# Reshaping an antibody interface against a lipoyl-binding domain

The starting design is an antibody Fv that sits against several strands and adjoining loops of its target, a lipoyl-binding domain-containing protein from Planctomycetota.

Target: MIKEIKMPDVGTTVESVILIKWLKKEGEQVKRGESICEVQTDKANVEIESIASGVLLKQIVAEDSEISVGTIIAYIGEPGESIPK

Starting design: VH: EVQLLESGGGLVQPGGSLRLSCAASGFTFSDYYMTWVRQAPGKGLEWVSSILKGSGKAYYADSVKGRFTISRDNSKNTLYLQMNSLRAEDTAVYYCAKTVYGKSKGPIIDLWGRGTLVTVSS VL: DIQMTQSPSSLSASVGDRVTITCRASQSIRDYLNWYQQKPGKAPKLLIYAASNLESGVPSRFSGSGSGTDFTLTISSLQPEDFATYYCQQSFSMRITFGQGTKLEIK

In silico complex, binder last:
């Protein structure tokens, strides 16, 4: 089953962040709690952890893009699993 | 050809207001985040405010929050700084700055304007 | 906010000298550090981004190093046009901050 990774609320002061860098490639195995990307807030860079274990099937957001809390940033699932439209 | 040109500086009394403008040319203005940085005479650089390109969300230094408002008009390739309730410590050269995130290393200022002088004095 | 402290505040040096300017962050900023040069009466100019990458058109005598909290700008053989004030700037947050500057004067 596909798991959606959404941009979490990363602090008290920021509703938008910039996705700076992906730390995991598409096709790479990810464990729950492992950092998958790095985002920049108004205070500092923070790492975003996966809420699921599986394969990183799709990176939705490009590096250096502005994203809002709640935006889907990645899909995690089984190897070869189809991504929803 | 690629340039930023500030205007609107001048002499103003404490408590007064000024609006700075920054005309951009030679690049696609709407693709970049924009920043105001100021420099008091004989002093260092101080970040004032930045504005995001997409949402238009703005961030301010604590020293100016509530008094200054950054804005942009992408159709006119122009950045603005509305400065209200001016104080003597706001006296500085104000630089318009092009801010780039495209190297995955956070905000880098790769182009500065010539600056415009704001003097707050009675 | 992330505070940046430069050292020294000023220095005098001769043409041909090797010059080192340091910058320290109040917390780790990894390699998210930029260096700017400002000549009197002029706007700042980007020299180095991400601690060690030379901006296009900047002479190779300039170099940067460091990560974490401690950073260094080095001029390997000082030239007359290098007399200026140098600033570091952290890019680890949207709320950028600058060091207080290092004024480099001719001896």
């Amino acid at each position: 089953m596909i798991k959606e990774i959404k941009m979490p609320d990363v602090g008290t002061t920021v509703e938008s962040v910039i996705l700076i860098k992906w730390l995991k490639k598409e096709g790479e195995q990810v464990k729950r709690g492992e950092s998958i990307c790095e985002v920049q807030t108004d205070k500092a860079n923070v790492e975003i952890e996966s809420i699921a274990s599986g394969v990183l099937l799709k990176q939705i957001v490009a590096e250096d893009s502005e994203i809002s809390v709640g935006t889907i940033i990645a899909y995690i699932g089984e190897p070869g699993e189809s991504i929803p439209k | 050809e690629v340039q930023l040109l500030e205007s609107g500086g001048g002499l103003v009394q404490p408590g007064g207001s000024l609006r700075l403008s920054c005309a951009a040319s030679g690049f696609t203005f709407s693709d970049y985040y924009m920043t105001w940085v100021r420099q008091a005479p004989g002093k260092g650089l101080e970040w004032v405010s930045s504005i995001l390109k997409g949402s238009g969300k703005a961030y301010y230094a604590d020293s100016v929050k509530g008094r200054f408002t950054i804005s942009r008009d992408n159709s006119k390739n122009t950045l603005y700084l509305q400065m209200n309730s001016l104080r003597a410590e706001d006296t500085a050269v104000y630089y318009c700055a092009k801010t780039v995130y495209g190297k995955s290393k956070g905000p880098i200022i790769d182009l500065w304007g010539r600056g415009t002088l704001v003097t707050v004095s009675s | 906010d992330i505070q940046m402290t430069q050292s020294p505040s000023s220095l005098s040096a001769s043409v041909g000298d090797r010059v080192t300017i340091t910058c320290r962050a109040s917390q780790s900023i990894r390699d998210y550090l930029n260096w700017y040069q400002q000549k009197p009466g002029k706007a700042p100019k980007l020299l180095i981004y991400a601690a060690s990458n030379l901006e296009s058109g900047v002479p190779s005598r300039f170099s940067g190093s460091g990560s974490g909290t401690d950073f260094t700008l080095t001029i390997s053989s000082l030239q007359p046009e290098d007399f200026a004030t140098y600033y570091c700037q952290q890019s680890f947050s949207m709320r950028i901050t600058f060091g207080q500057g290092t004024k480099l004067e001719i001896k």

Numbering is sequential along each chain. All structures and outcomes here are computed predictions, untested by experiment.

The light-chain loop CDR-L3 follows the target from Gln40 to Asn45, making backbone hydrogen bonds. Heavy-chain Tyr33 and Tyr101 and light-chain Tyr32 and Met94 surround target Ile18 and Ile20. Nearby, CDR-H2 reaches target Glu66, and heavy-chain Ser104 in CDR-H3 hydrogen-bonds to target Glu63, Asp64 and the Ile20 backbone.

## 1. Light-chain Q27V

This CDR-L1 replacement is level with the starting design by the score. Gln27 only grazes target Ala44, and valine makes no lasting contact, so little seems to be at stake. The starting design remains the running best.

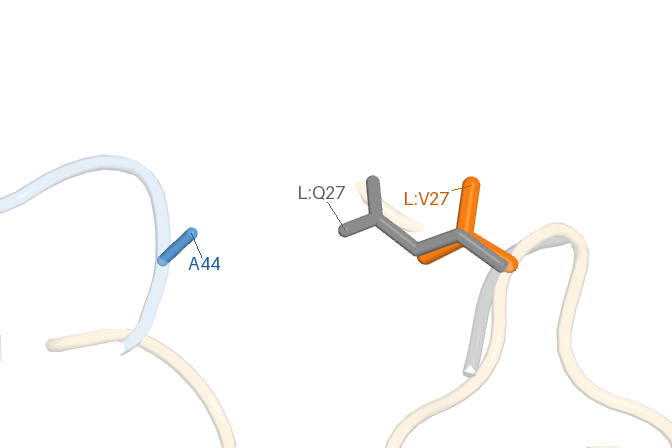
Light-chain Q27V beside target Ala44, with the old side chain gray, the new one orange and target residues blue. Each close-up shows one of several predicted models, with close polar atoms joined by dashes; the discussion ignores those that don't recur across predictions.

## 2. Heavy-chain K57W

By the score, K57W in CDR-H2 is inferior to the running best. Lysine forms a salt bridge with target Glu15 and rests on Ser16, whereas tryptophan simply lies against Glu15. New hydrogen bonds elsewhere apparently do not make up for the lysine's contacts.

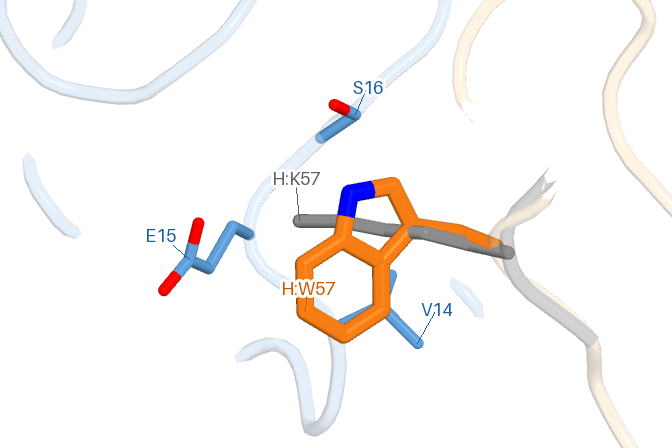
Heavy-chain K57W with target Val14, Glu15 and Ser16.

## 3. Light-chain F92H

F92H in CDR-L3 is far inferior by the score. Phenylalanine packs against target Ala44 and Asn45 while its backbone hydrogen-bonds to Gln40 and Asn45. With the smaller, more polar histidine, the complex cannot be modelled reliably, suggesting that the phenyl ring helps seat the loop.

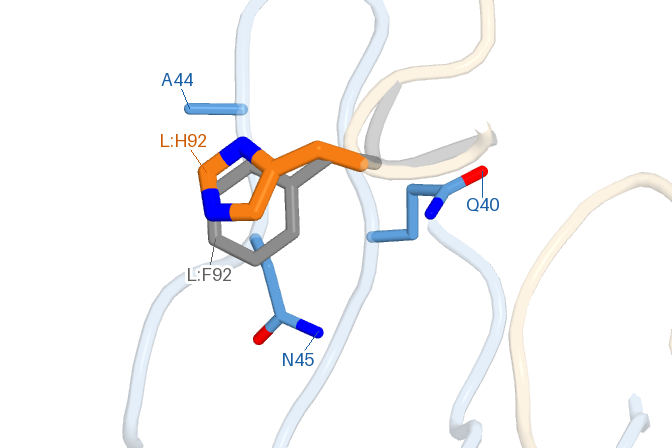
Light-chain F92H with target Gln40, Ala44 and Asn45.

## 4. Heavy-chain Y101I

The CDR-H3 replacement Y101I is inferior by the score. Tyrosine spans target Ile18, Ile20 and Asp64 and hydrogen-bonds to Gln40. Isoleucine keeps only the Ile20 contact, so hydrophobicity alone seems a poor substitute for the ring's reach and its hydroxyl.

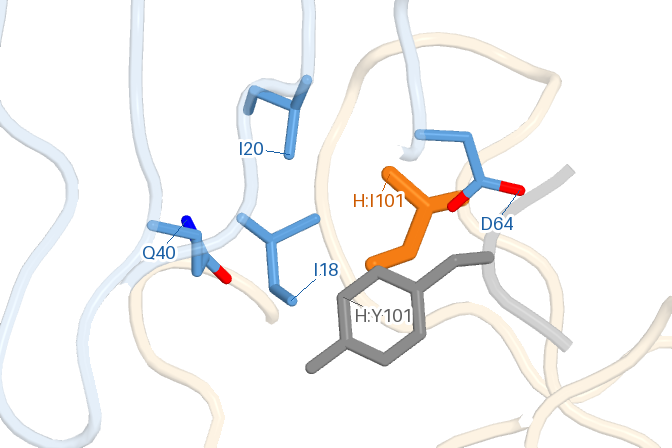
Heavy-chain Y101I with target Ile18, Ile20, Gln40 and Asp64.

## 5. Light-chain R30Y

With R30Y in CDR-L1, the design is far inferior by the score. Arginine forms a salt bridge with target Glu38, although it also lies near the positive Lys21. Tyrosine finds no stable partner, suggesting that the salt bridge is worth more than relief from that repulsion.

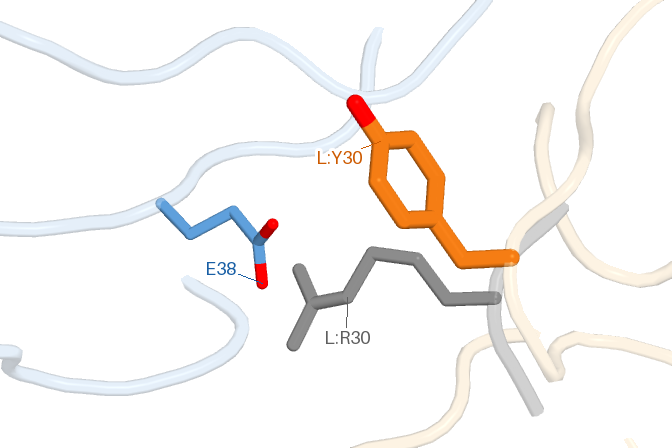
Light-chain R30Y with target Glu38.

## 6. Heavy-chain Y33Q

Y33Q in CDR-H1 proves inferior by the score. Tyrosine rests on target Ile18, which glutamine scarcely reaches. Light-chain Phe92 and Arg95 also lose backbone hydrogen bonds to the target, so the ring may steady the wider interface.

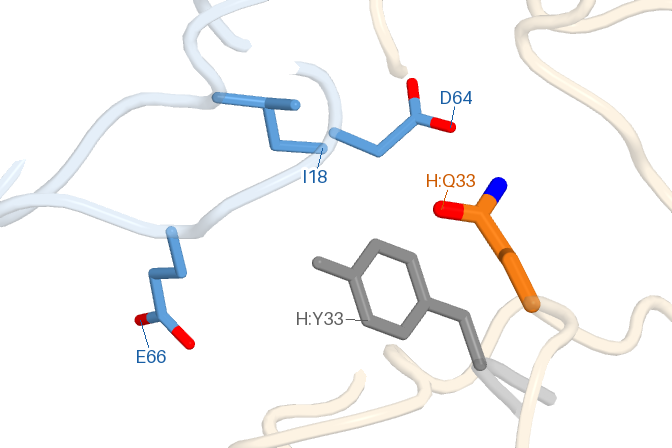
Heavy-chain Y33Q with target Ile18, Asp64 and Glu66.

## 7. Light-chain M94K

The design carrying M94K in CDR-L3 is inferior by the score. Methionine nestles among target Val17, Ile18, Gln40, Thr41 and Asp42. Lysine adds a hydrogen bond to the target Ser16 backbone but loses the Val17 contact and the bond to Gln40. A charge probably suits this partly hydrophobic site poorly.

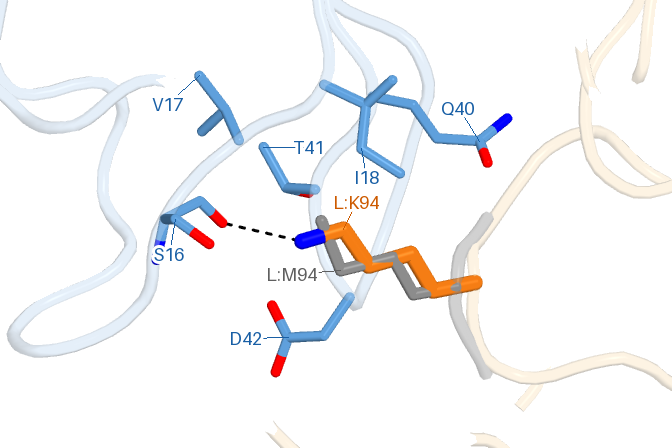
Light-chain M94K with target Ser16 to Ile18 and Gln40 to Asp42.

## 8. Light-chain F92Q

By the score, F92Q is far inferior. Flexible, polar glutamine replaces the ring lying on target Ala44 and Asn45. Lost packing is a plausible cause, but the modelled arrangement is too uncertain to show the new contacts.

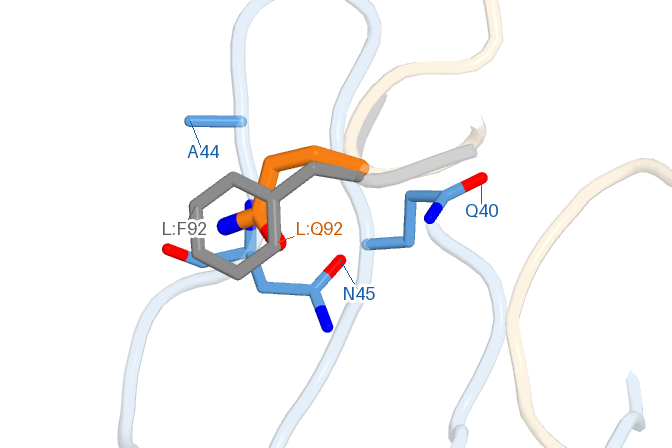
Light-chain F92Q, laid onto the earlier design's pose, with target Gln40, Ala44 and Asn45.

## 9. Light-chain S93N

S93N in CDR-L3 is inferior by the score. Serine touches only target Lys43; asparagine also reaches Asp42 and Ala44 and hydrogen-bonds to the Lys43 backbone. However, heavy-chain Tyr101 loses its contacts with target Ile20, Gln40 and Asp64. The larger side chain may gain locally while shifting the fit elsewhere.

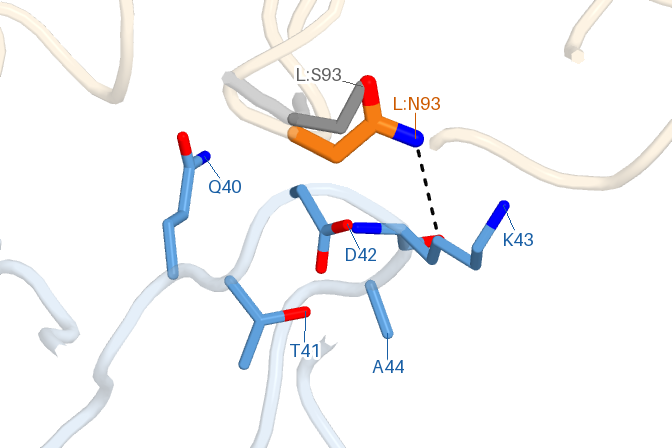
Light-chain S93N with target Gln40 to Ala44.

## 10. Heavy-chain S55Y

The replacement S55Y in CDR-H2 is far inferior by the score. Serine hydrogen-bonds to target Glu66 through both side chain and backbone. Tyrosine holds no consistent contact, probably because it is too long to reproduce that close geometry.

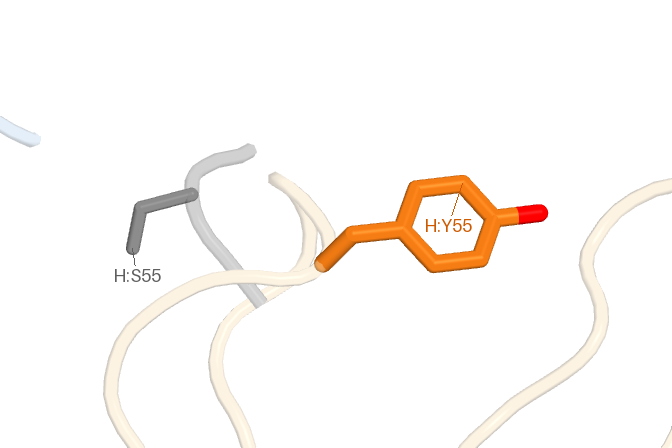
Heavy-chain S55Y, with the old binder laid onto the new pose and no target residue close enough to draw.

## 11. Heavy-chain L52F

With L52F in CDR-H2, the design is superior by the score. Leucine packs only against target Glu66, while phenylalanine also reaches Ser16 and Ile18. The broader ring appears to cover more of the strand surface without sacrificing the existing contact. This design becomes the running best, and L52F is carried forward.

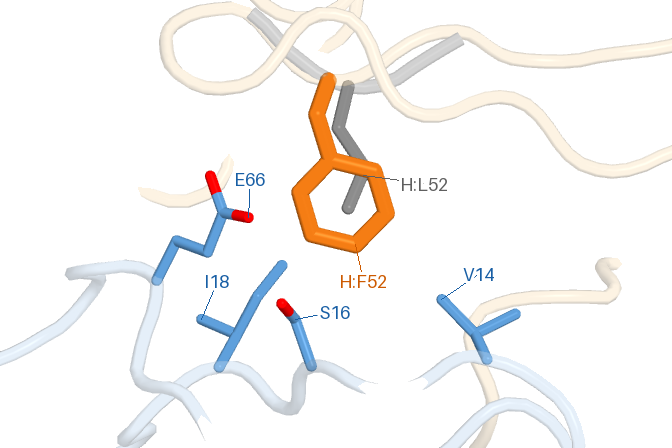
Heavy-chain L52F with target Val14, Ser16, Ile18 and Glu66.

## 12. Light-chain M94I

Against the new running best, M94I is inferior by the score. Isoleucine preserves the backbone hydrogen bonds but misses target Val17, and heavy-chain Ser104 loses its hold on target Ile20. Methionine's long, unbranched shape seems to matter alongside its hydrophobicity.

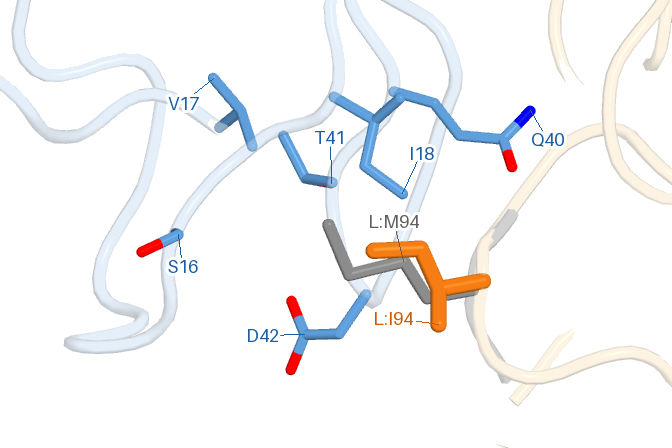
Light-chain M94I with target Ser16 to Ile18 and Gln40 to Asp42.

## 13. Light-chain F92R

F92R gives a design that is far inferior by the score. As with histidine and glutamine, no trustworthy placement emerges. Together these replacements suggest that the surface at target Ala44 and Asn45 favors a nonpolar ring.

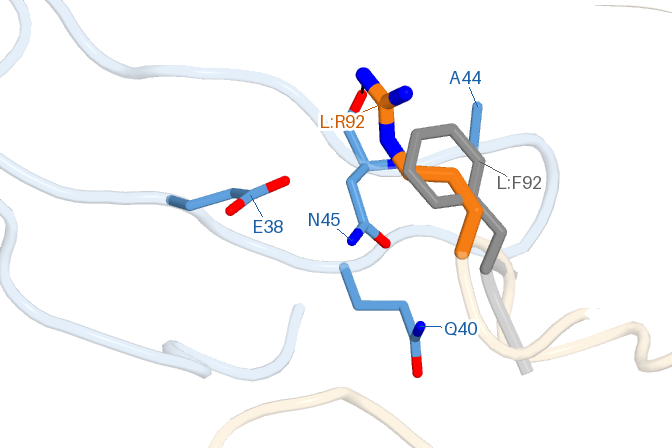
Light-chain F92R with target Glu38, Gln40, Ala44 and Asn45.

## 14. Heavy-chain K57T

K57T is inferior by the score. In the running best, lysine hydrogen-bonds to target Ser16, whereas threonine merely brushes Val14 and Glu66. Tryptophan also gives up the Ser16 contact, so a long, flexible side chain with a polar tip seems preferable.

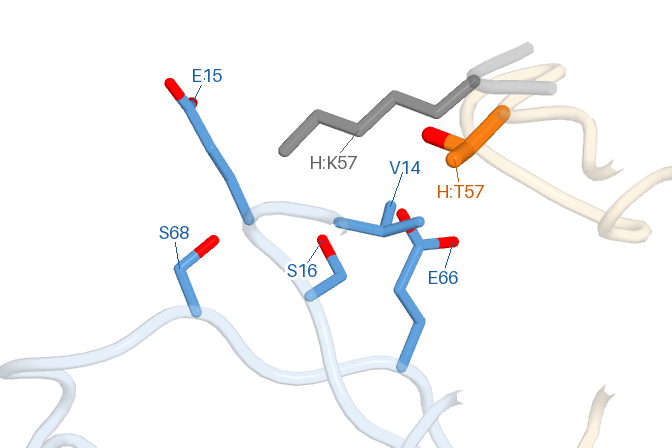
Heavy-chain K57T with target Val14 to Ser16, Glu66 and Ser68.

## 15. Heavy-chain Y101T

By the score, Y101T is inferior. Threonine hydrogen-bonds to target Asp64 but forfeits tyrosine's packing on Ile18 and Ile20 and its bond to Gln40. Like isoleucine, it is probably too short to bridge this patch.

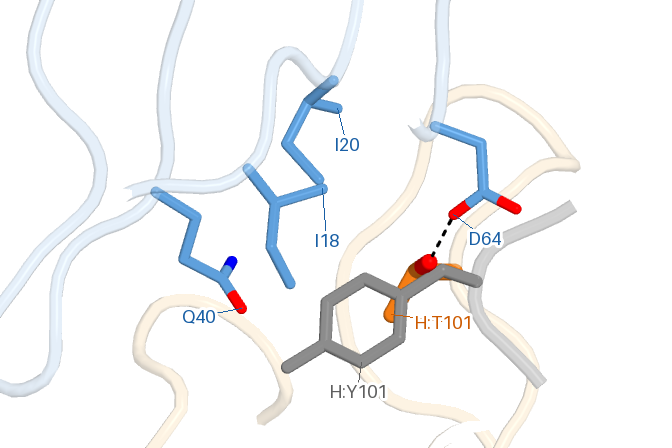
Heavy-chain Y101T with target Ile18, Ile20, Gln40 and Asp64.

## 16. Heavy-chain G102P

The G102P design, altered in CDR-H3, is inferior by the score. Both residues only skim target Asp64, so direct contacts do not explain the result. Proline may reshape the loop: heavy-chain Ser104 stops packing on target Ile20 and bonds to it through backbone instead of side chain.

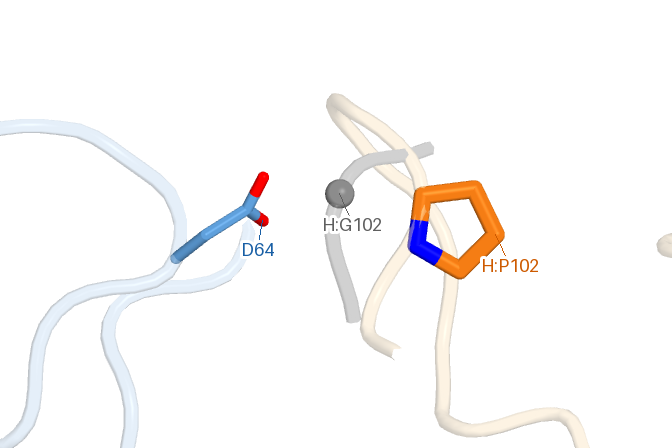
Heavy-chain G102P with target Asp64.

## 17. Light-chain S93P

S93P is far inferior by the score. Serine rests on target Lys43, but the proline design cannot be placed with confidence. Proline restricts the backbone and may distort a loop whose neighboring residues hydrogen-bond to the target through theirs.

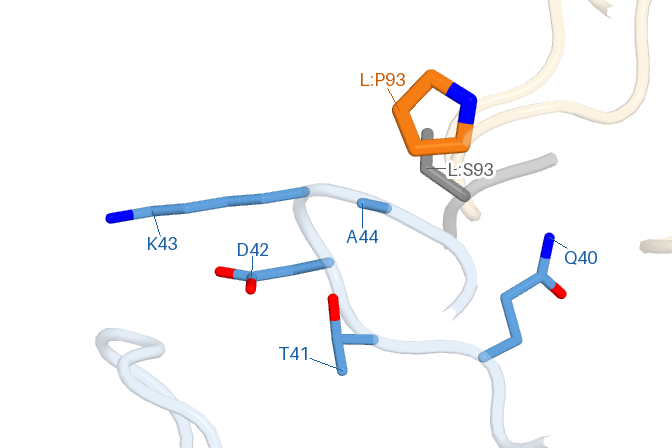
Light-chain S93P with target Gln40 to Ala44.

## 18. Light-chain S93A

S93A is superior by the score. Alanine rests on target Lys43 just as serine does, so this contact does not explain the gain. A small side chain may suit the loop, with the hydroxyl unnecessary. The replacement is kept.

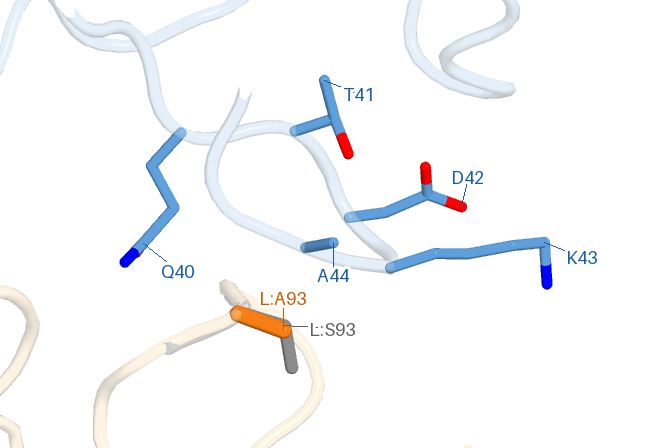
Light-chain S93A with target Gln40 to Ala44.

## What this target wants from a binder

The best design overall combines heavy-chain L52F with light-chain S93A. It is superior to the starting design by the score, and its interface is predicted with moderate confidence.

Final design: VH: EVQLLESGGGLVQPGGSLRLSCAASGFTFSDYYMTWVRQAPGKGLEWVSSIFKGSGKAYYADSVKGRFTISRDNSKNTLYLQMNSLRAEDTAVYYCAKTVYGKSKGPIIDLWGRGTLVTVSS VL: DIQMTQSPSSLSASVGDRVTITCRASQSIRDYLNWYQQKPGKAPKLLIYAASNLESGVPSRFSGSGSGTDFTLTISSLQPEDFATYYCQQSFAMRITFGQGTKLEIK

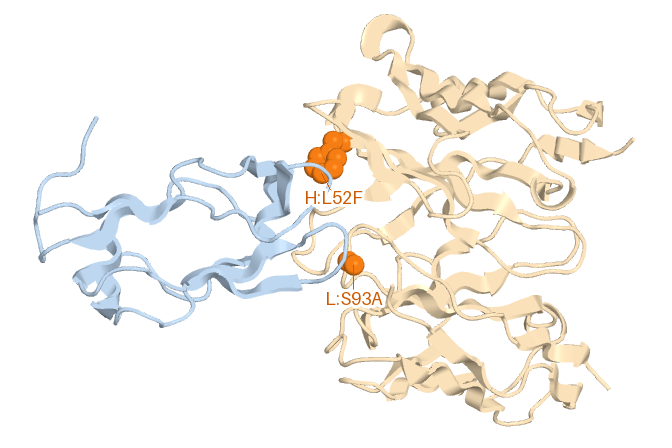
The final complex, with the target pale blue, the binder pale orange, and the side chains of heavy-chain Phe52 and light-chain Ala93 as orange spheres.

The predictions favor a CDR-L3 that keeps its backbone bonds along target Gln40 to Asn45. This is best served by light-chain Phe92, a small residue such as alanine at 93, and the long, nonpolar Met94. Around target Ile18, they favor aromatic rings at heavy-chain positions 33, 52 and 101, with Tyr101 also bonding to target Gln40.

At the polar rim, the preferred pairings are light-chain Arg30 with target Glu38, heavy-chain Ser55 with target Glu66, and heavy-chain Lys57 with target Glu15 or Ser16.

The predictions argue against polar substitutes for the rings, proline at light-chain 93 or heavy-chain 102, and added bulk at light-chain 93 or heavy-chain 55. New contacts appear most useful when the established ones survive.